Side-chain replacements in a minibinder against an AbrB family transcriptional regulator

The target, from the Terrabacteria group and possibly a single domain of the regulator: MKATGIVRRIDDLGRVVIPKEMRRTLGVANGDPIEFFVEGDRIILRKYNPGCVMCGSVTDVKELRGKSICASCVSEIVESVGARV

The starting binder, 92 residues long: SDYAKLRRVVKITFKPFVKRRLRKKGGLSEAEVDRIADELLEDLMPELISMLIARHGGKISIAELLRKVRALAKEMRANGELSAADMAAVNQ

This is the structural model for those sequences.
Amino acid sequence: MKATGIVRRIDDLGRVVIPKEMRRTLGVANGDPIEFFVEGDRIILRKYNPGCVMCGSVTDVKELRGKSICASCVSEIVESVGARV
Amino acid sequence: SDYAKLRRVVKITFKPFVKRRLRKKGGLSEAEVDRIADELLEDLMPELISMLIARHGGKISIAELLRKVRALAKEMRANGELSAADMAAVNQ
Repeated sequence: MKATGIVRRIDDLGRVVIPKEMRRTLGVANGDPIEFFVEGDRIILRKYNPGCVMCGSVTDVKELRGKSICASCVSEIVESVGARV
Repeated sequence: SDYAKLRRVVKITFKPFVKRRLRKKGGLSEAEVDRIADELLEDLMPELISMLIARHGGKISIAELLRKVRALAKEMRANGELSAADMAAVNQ
């Protein structure tokens, strides 16, 4: 673990700024989901990169209750079952 | 309503296919596979029904689609792909 020398205050709404240089280094853009972990007295943040729960694709995914599924997998399910309907 | 019945029957009938695909990827317990399949089907149900209707040229009635999905469920029961309890729920 490396000290950055950066100190930020949490506000009345529980918000804290993640420094821009840290966001750039980790590839976190505005609107990207962040996963929170608690380890002892530390809060650890990691970019949340959900892939499709069925194939692992990160393109054309939609989120459903914290899981992702891609349009291709939805279409394949409908086509395989639909051929029998 | 026929739409409510259709949602239930589609969920029951599609669930084995969804579970098979979740198992194929790996890394999930059977309890997780079962839970995730239920959640996905509930959340995707309007989209799944819309795509089924589109597959029939967009002109199939809800009642006719329900009949077709129930016919598939009957076939799946005969093939051992659905339990007796699942088939009973399909027929309600």

The site centres on a target helix bearing the nonpolar Val74, Ile77, Val78 and Val81, along with Glu76, Ser80 and Arg84. Nearby target loops and strands add Val53, Met54, Leu64, Ile69 and the basic Lys62, Arg65 and Lys67. None of these binders has been made or tested, so all structures and binding effects are predictions. Each variant is compared with the parent sequence, meaning the best design up to that point.

Problem. Met51, in the binder's second helix, rests against target Ser75 and Val78. What is the effect of glutamine in place of Met51?

Solution. Predicted binding is essentially unchanged, and methionine stays. Gln51 touches target Val78 but not Ser75, and binder Leu40 leaves target Leu64. Glutamine's similar length and flexibility probably make it an adequate stand-in.

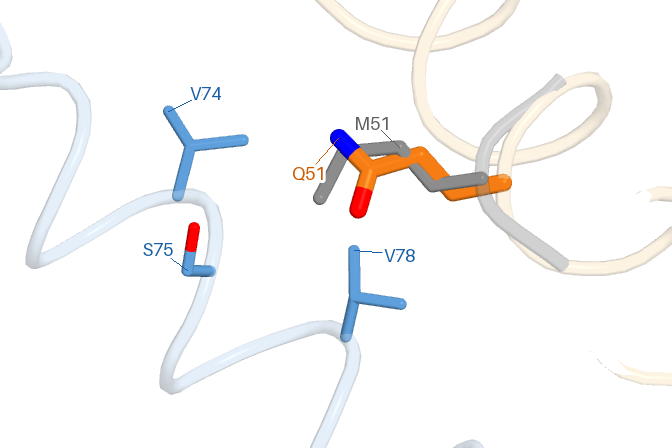
Glutamine (orange) in place of binder Met51 (gray), with target Val74, Ser75 and Val78 in blue. Each close-up shows one of several predicted models, with close polar atoms joined by dashes; a bond that most other predictions lack is treated as absent in the text.

Problem. Lys25, in the binder's first helix, lies against target Val53 and Met54. How does arginine in place of Lys25 fare?

Solution. The replacement is predicted to be tolerated, without a gain, and is not kept. Arg25 retains target Met54 and hydrogen-bonds to the backbone of target Cys52, which may offset the lost Val53 contact.

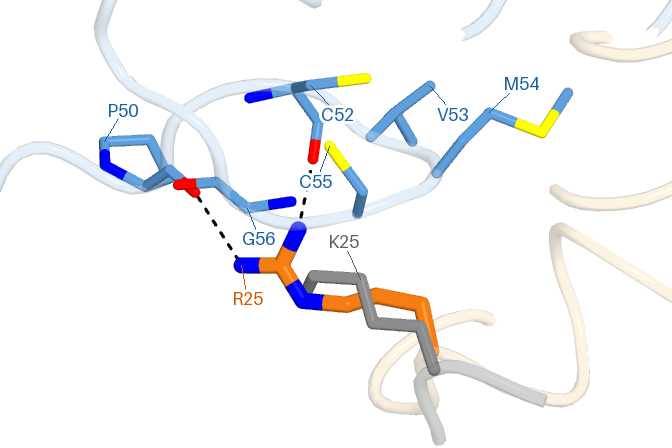
Arginine in place of binder Lys25, beside target Cys52, Val53 and Met54.

Problem. Phe17, in the binder's first helix, contacts target Val81 and Arg84. What follows from tyrosine in place of Phe17?

Solution. Predicted binding is improved, and this variant becomes the parent sequence. Tyr17 lies against target Ile77, Ser80 and Val81 and hydrogen-bonds to Ser80. A ring tipped with a hydroxyl seems to suit this border between nonpolar and polar surface.

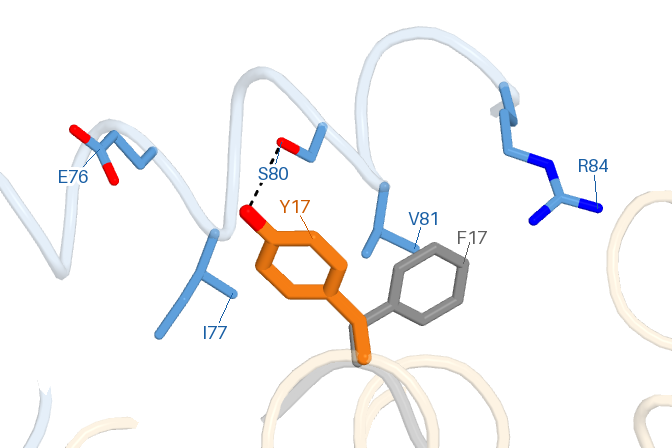
Tyrosine in place of binder Phe17, with target Ile77, Ser80, Val81 and Arg84.

Problem. Leu22, in the binder's first helix, touches target Val53. What happens with tryptophan in place of Leu22?

Solution. The predicted effect is strongly negative, so leucine remains. The variant cannot be placed reliably on the target, which leaves no contacts to interpret. The large indole ring may simply lack room.

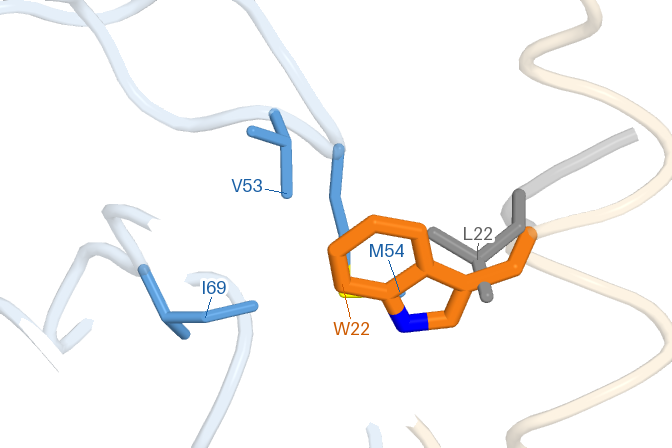
Tryptophan in place of binder Leu22, near target Val53, Met54 and Ile69.

Problem. One helical turn earlier, binder Val18 meets target Ile77. How does tryptophan in place of Val18 compare?

Solution. Predicted binding is reduced, and valine is retained. Trp18 reaches target Met54, Ile69 and Ile77, but binder Phe14 and Tyr17 lose Ile77, and the Tyr17 hydrogen bond moves from target Ser80 to Arg84. The ring appears to make its contacts at its neighbours' expense.

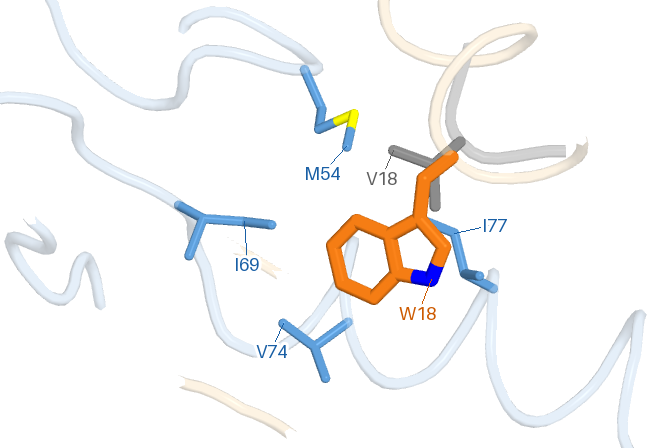
Tryptophan in place of binder Val18, with target Met54, Ile69 and Ile77.

Problem. Arg21, in the binder's first helix, leans on target Met54 and forms a salt bridge with target Glu76. What does tryptophan in place of Arg21 do?

Solution. It is predicted to be severely damaging and is dropped. No dependable bound arrangement emerges. Tryptophan cannot form the salt bridge, and either that loss or its bulk could be responsible.

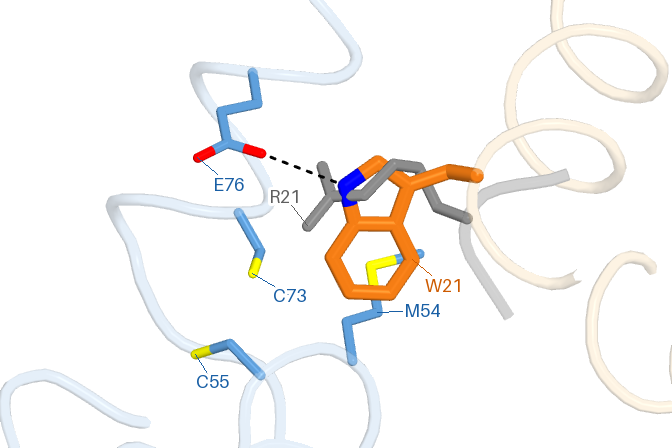
Tryptophan in place of binder Arg21, near target Met54 and Glu76.

Problem. Binder Lys25 still contacts Val53 and Met54 in the target loop. What is expected from isoleucine in place of Lys25?

Solution. Predicted binding is greatly reduced, and lysine stays. The modelled complex is too uncertain to show why. One possibility is that a side chain branching so near the backbone fits poorly against the loop.

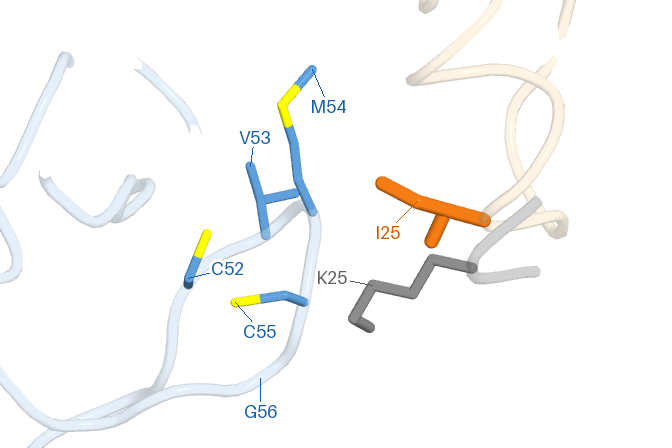
Isoleucine in place of binder Lys25, beside the target stretch from Cys52 to Gly56.

Problem. Facing the same target residues, Val53 and Met54, how does tyrosine in place of binder Lys25 perform?

Solution. The predicted effect is negative, though less so than with isoleucine, and the parent sequence stands. Again the binder's placement is unreliable. A rigid ring may be harder to accommodate here than a flexible chain.

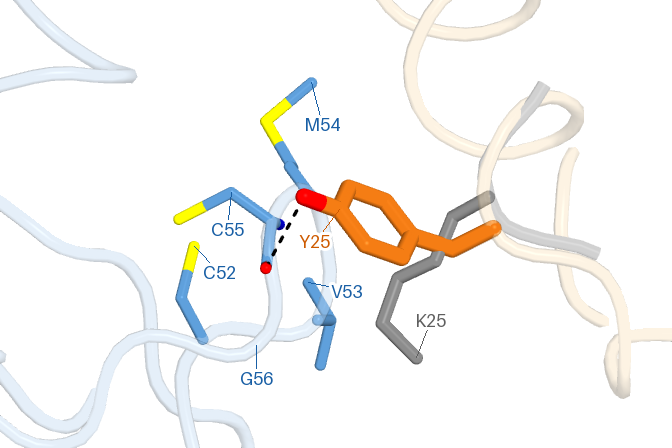
Tyrosine in place of binder Lys25, with target Val53, Met54 and Cys55.

Problem. Leu28, in the loop after the binder's first helix, makes no consistent contact with the target. Does phenylalanine in place of Leu28 matter?

Solution. The replacement is predicted to be advantageous and joins Tyr17 in the parent sequence. Phe28 settles against target Val53, and binder Glu39 gains a salt bridge with target Arg65. The ring probably covers nonpolar surface that leucine cannot steadily reach.

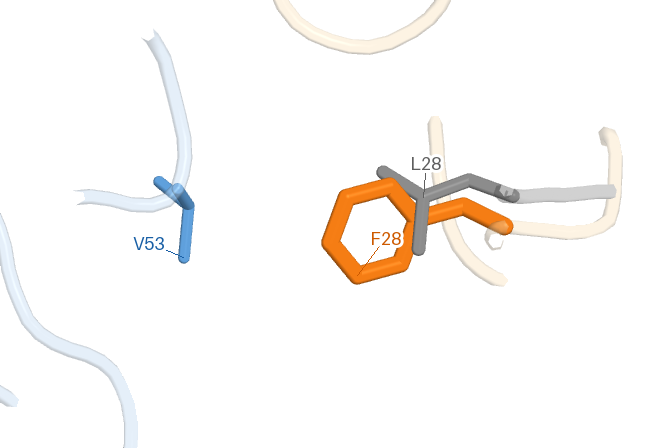
Phenylalanine in place of binder Leu28, with target Val53.

Problem. Phe14, in the binder's first helix, sits against target Ile77 and Val81. What results from glycine in place of Phe14?

Solution. Predicted binding is about the same, and the variant is not carried forward. Gly14 only grazes Val81. Binder Leu48 now reaches target Ile77, and binder Tyr17 switches its hydrogen bond from target Ser80 to Glu76. This rearrangement may compensate for the missing ring.

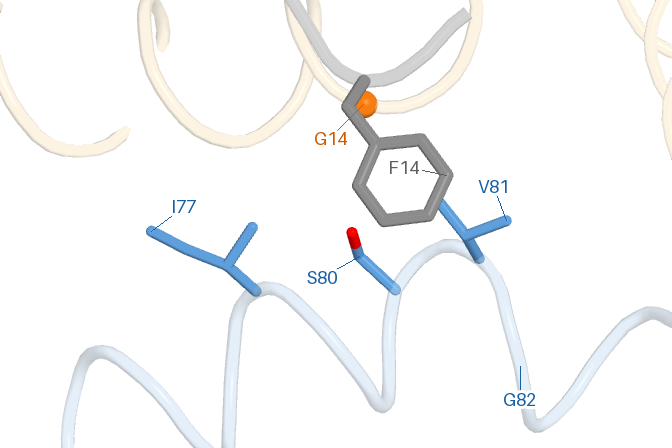
Glycine in place of binder Phe14, near target Ile77, Ser80 and Val81.

Problem. Binder Met51 touches Ser75 and Val78 on the target helix. How does histidine in place of Met51 fare?

Solution. Histidine is predicted to be damaging, so methionine remains. His51 keeps only Val78, while binder Glu39 loses its salt bridge with target Arg65 and binder Leu44 leaves target Ile69. Since glutamine gives up Ser75 without penalty, the ring's shape and these wider losses are likelier causes.

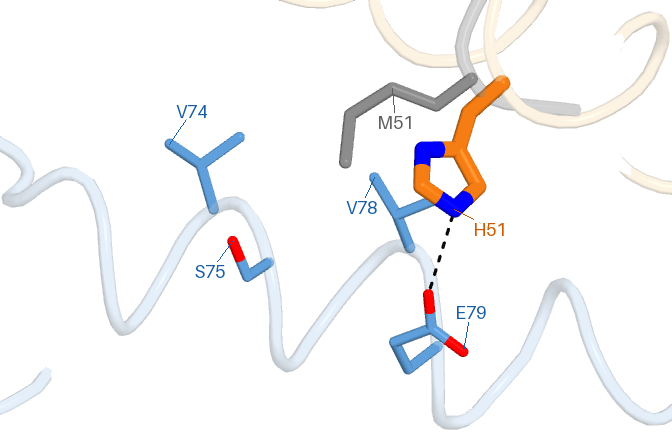
Histidine in place of binder Met51, with target Ser75, Val78 and Glu79.

Problem. Asn79, in the binder's third helix, makes only glancing contact with target Arg84. What is the effect of lysine in place of Asn79?

Solution. Predicted binding is roughly unchanged, and asparagine stays. Lys79 brings a positive charge close to that of Arg84, but these flexible side chains may be exposed enough for water to soften the repulsion.

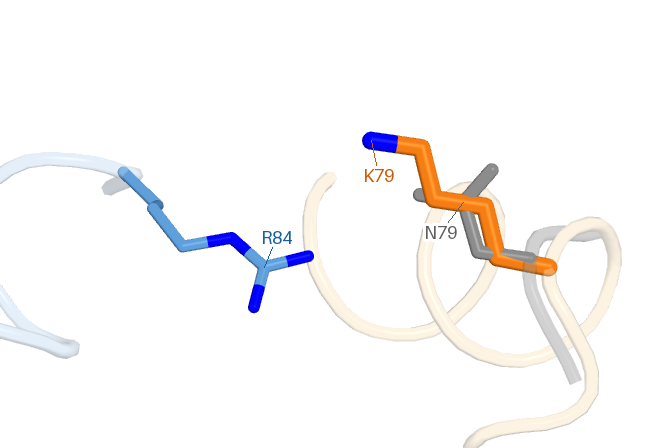
Lysine in place of binder Asn79, beside target Arg84.

Problem. What about the opposite charge near target Arg84, with glutamate in place of binder Asn79?

Solution. The predicted effect is again neutral, leaving the parent sequence as it is. Glu79 forms a salt bridge with Arg84 while binder Glu81 loses its own, so the arginine seems merely to change partners.

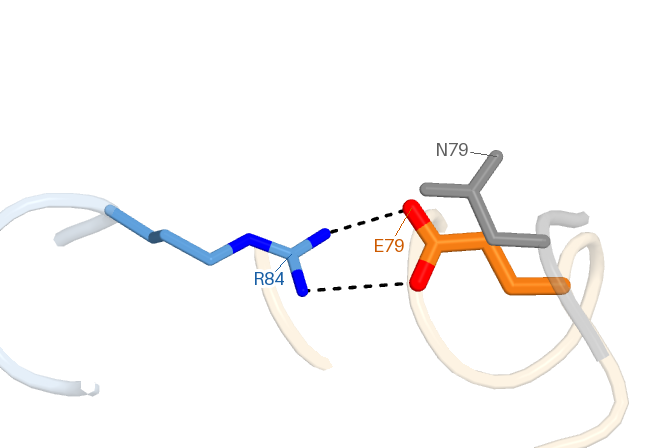
Glutamate in place of binder Asn79, beside target Arg84.

Problem. The parent sequence still has Phe14 against target Ile77 and Val81. What happens with methionine in place of Phe14?

Solution. The predicted effect is positive, and Met14 enters the parent sequence. It holds both Ile77 and Val81, while binder Tyr17 turns to target Glu76 and binder Leu48 reaches Ile77, as in the glycine variant. Methionine plausibly permits that rearrangement while supplying the nonpolar contact that glycine lacks.

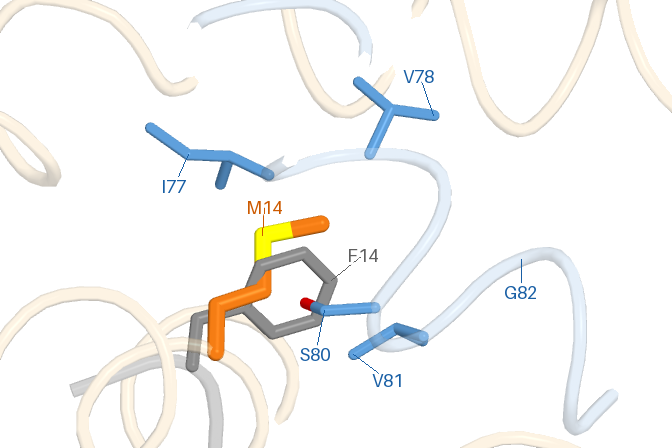
Methionine in place of binder Phe14, with target Ile77, Val78 and Val81.

Problem. With binder Met14 now on target Ile77 and Val81, how does glutamate in place of Met14 compare?

Solution. Predicted binding is sharply reduced, and methionine is kept. Glu14 touches the same residues and hydrogen-bonds to target Ser80, but hydrogen bonds from binder Tyr17 to target Glu76 and from binder Arg21 to the target Met54 backbone disappear. Holding a charge against nonpolar surface probably costs more than the new bond returns.

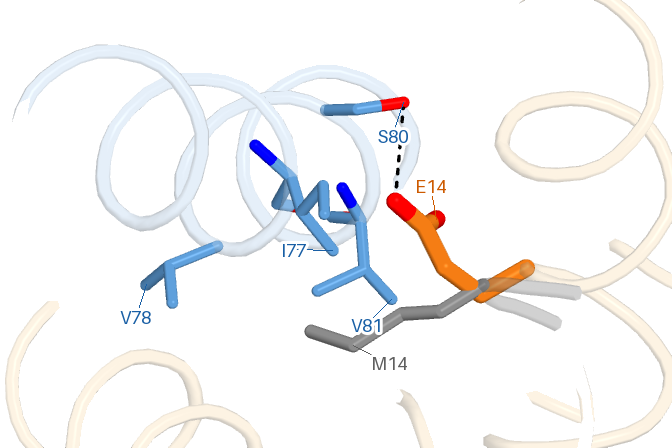
Glutamate in place of binder Met14, with target Ile77, Ser80 and Val81.

Problem. Leu48, in the binder's second helix, contacts target Ile77. What does phenylalanine in place of Leu48 do?

Solution. It is predicted to be tolerated but no better, so leucine stays. Phe48 spans target Val74, Ile77 and Val78, while binder Leu44 loses Val74 and binder Met51 loses target Ser75. The gains and losses appear to cancel.

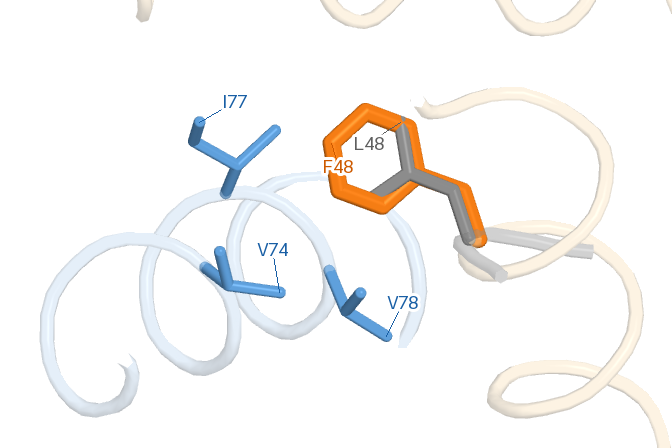
Phenylalanine in place of binder Leu48, with target Val74, Ile77 and Val78.

Problem. In the current parent sequence, Lys25 lies along target Met54 and Cys55. What follows from glycine in place of Lys25?

Solution. Predicted binding is practically unchanged, and glycine is not adopted. Gly25 has no lasting contact, but binder Val18, Phe28 and Leu40 pick up target Met54, Lys67 and Leu64, respectively. Lysine thus looks dispensable, suggesting that isoleucine and tyrosine suffer from their shape, although they are compared in an earlier parent sequence.

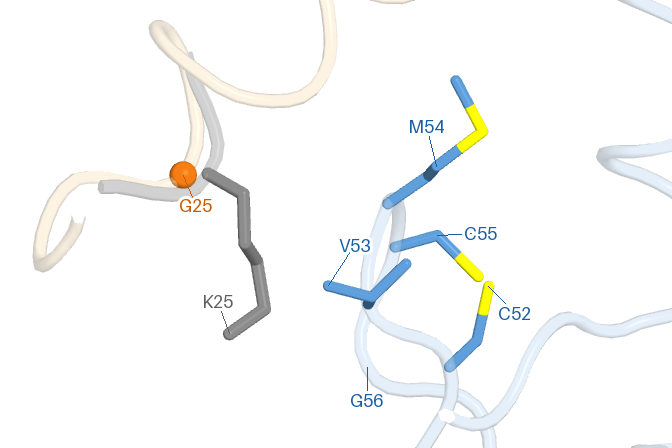
Glycine in place of binder Lys25, near target Val53, Met54 and Cys55.

Problem. Lys68, in the binder's third helix, touches target Val85. How does arginine in place of Lys68 fare?

Solution. The predicted effect is neutral, and lysine remains. Arg68 also rests on Val85, presumably because either long side chain can supply this contact.

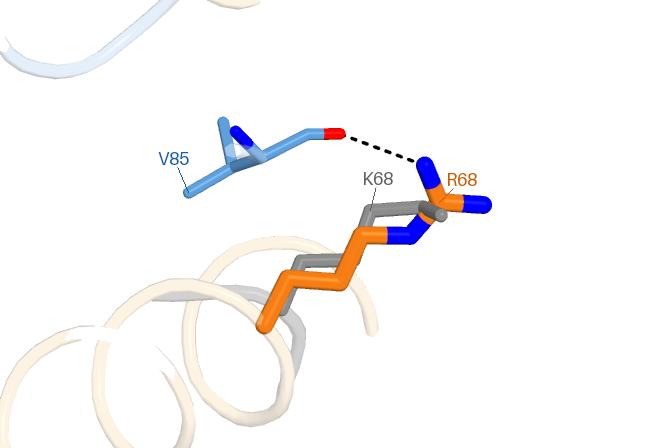
Arginine in place of binder Lys68, with target Val85.

The best design overall carries Met14, Tyr17 and Phe28, and its predicted binding is greatly improved over the start, with a confidently modelled interface. Its sequence is: SDYAKLRRVVKITMKPYVKRRLRKKGGFSEAEVDRIADELLEDLMPELISMLIARHGGKISIAELLRKVRALAKEMRANGELSAADMAAVNQ

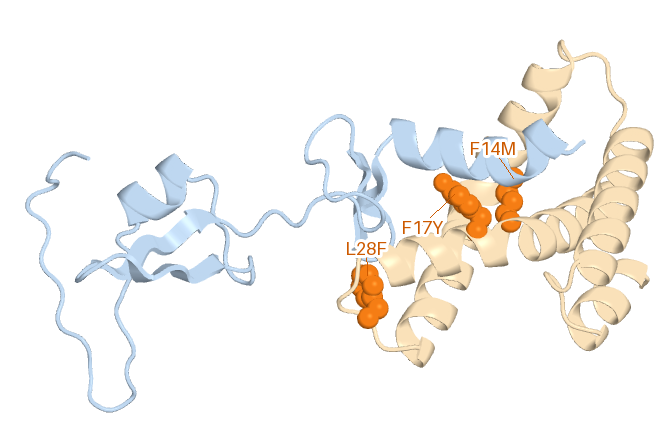
The final complex, with the target pale blue, the binder pale orange and the side chains that differ from the start as orange spheres.

For this target, the predictions favor nonpolar cover of the helix face from Val74 to Val81, supplied by binder Met14, Val18, Leu44, Leu48, Met51 and Leu52. They prefer a flexible nonpolar chain at binder position 14, a hydrogen-bonding ring at 17, and an aromatic ring at 28 that joins Leu22 on target Val53. Modelled salt bridges surround this core: binder Arg21 with target Glu76, binder Arg55 with target Glu79, binder Glu39, Glu42 and Asp43 with target Arg65, binder Glu47 with target Lys62, and binder Glu81 with target Arg84.

The predictions disfavor tryptophan at binder positions 18, 21 and 22, isoleucine or tyrosine at 25, glutamate at 14 and histidine at 51. They are indifferent to the replacements tried at 48, 68 and 79, and suggest little benefit from a new contact that only displaces a neighbour's.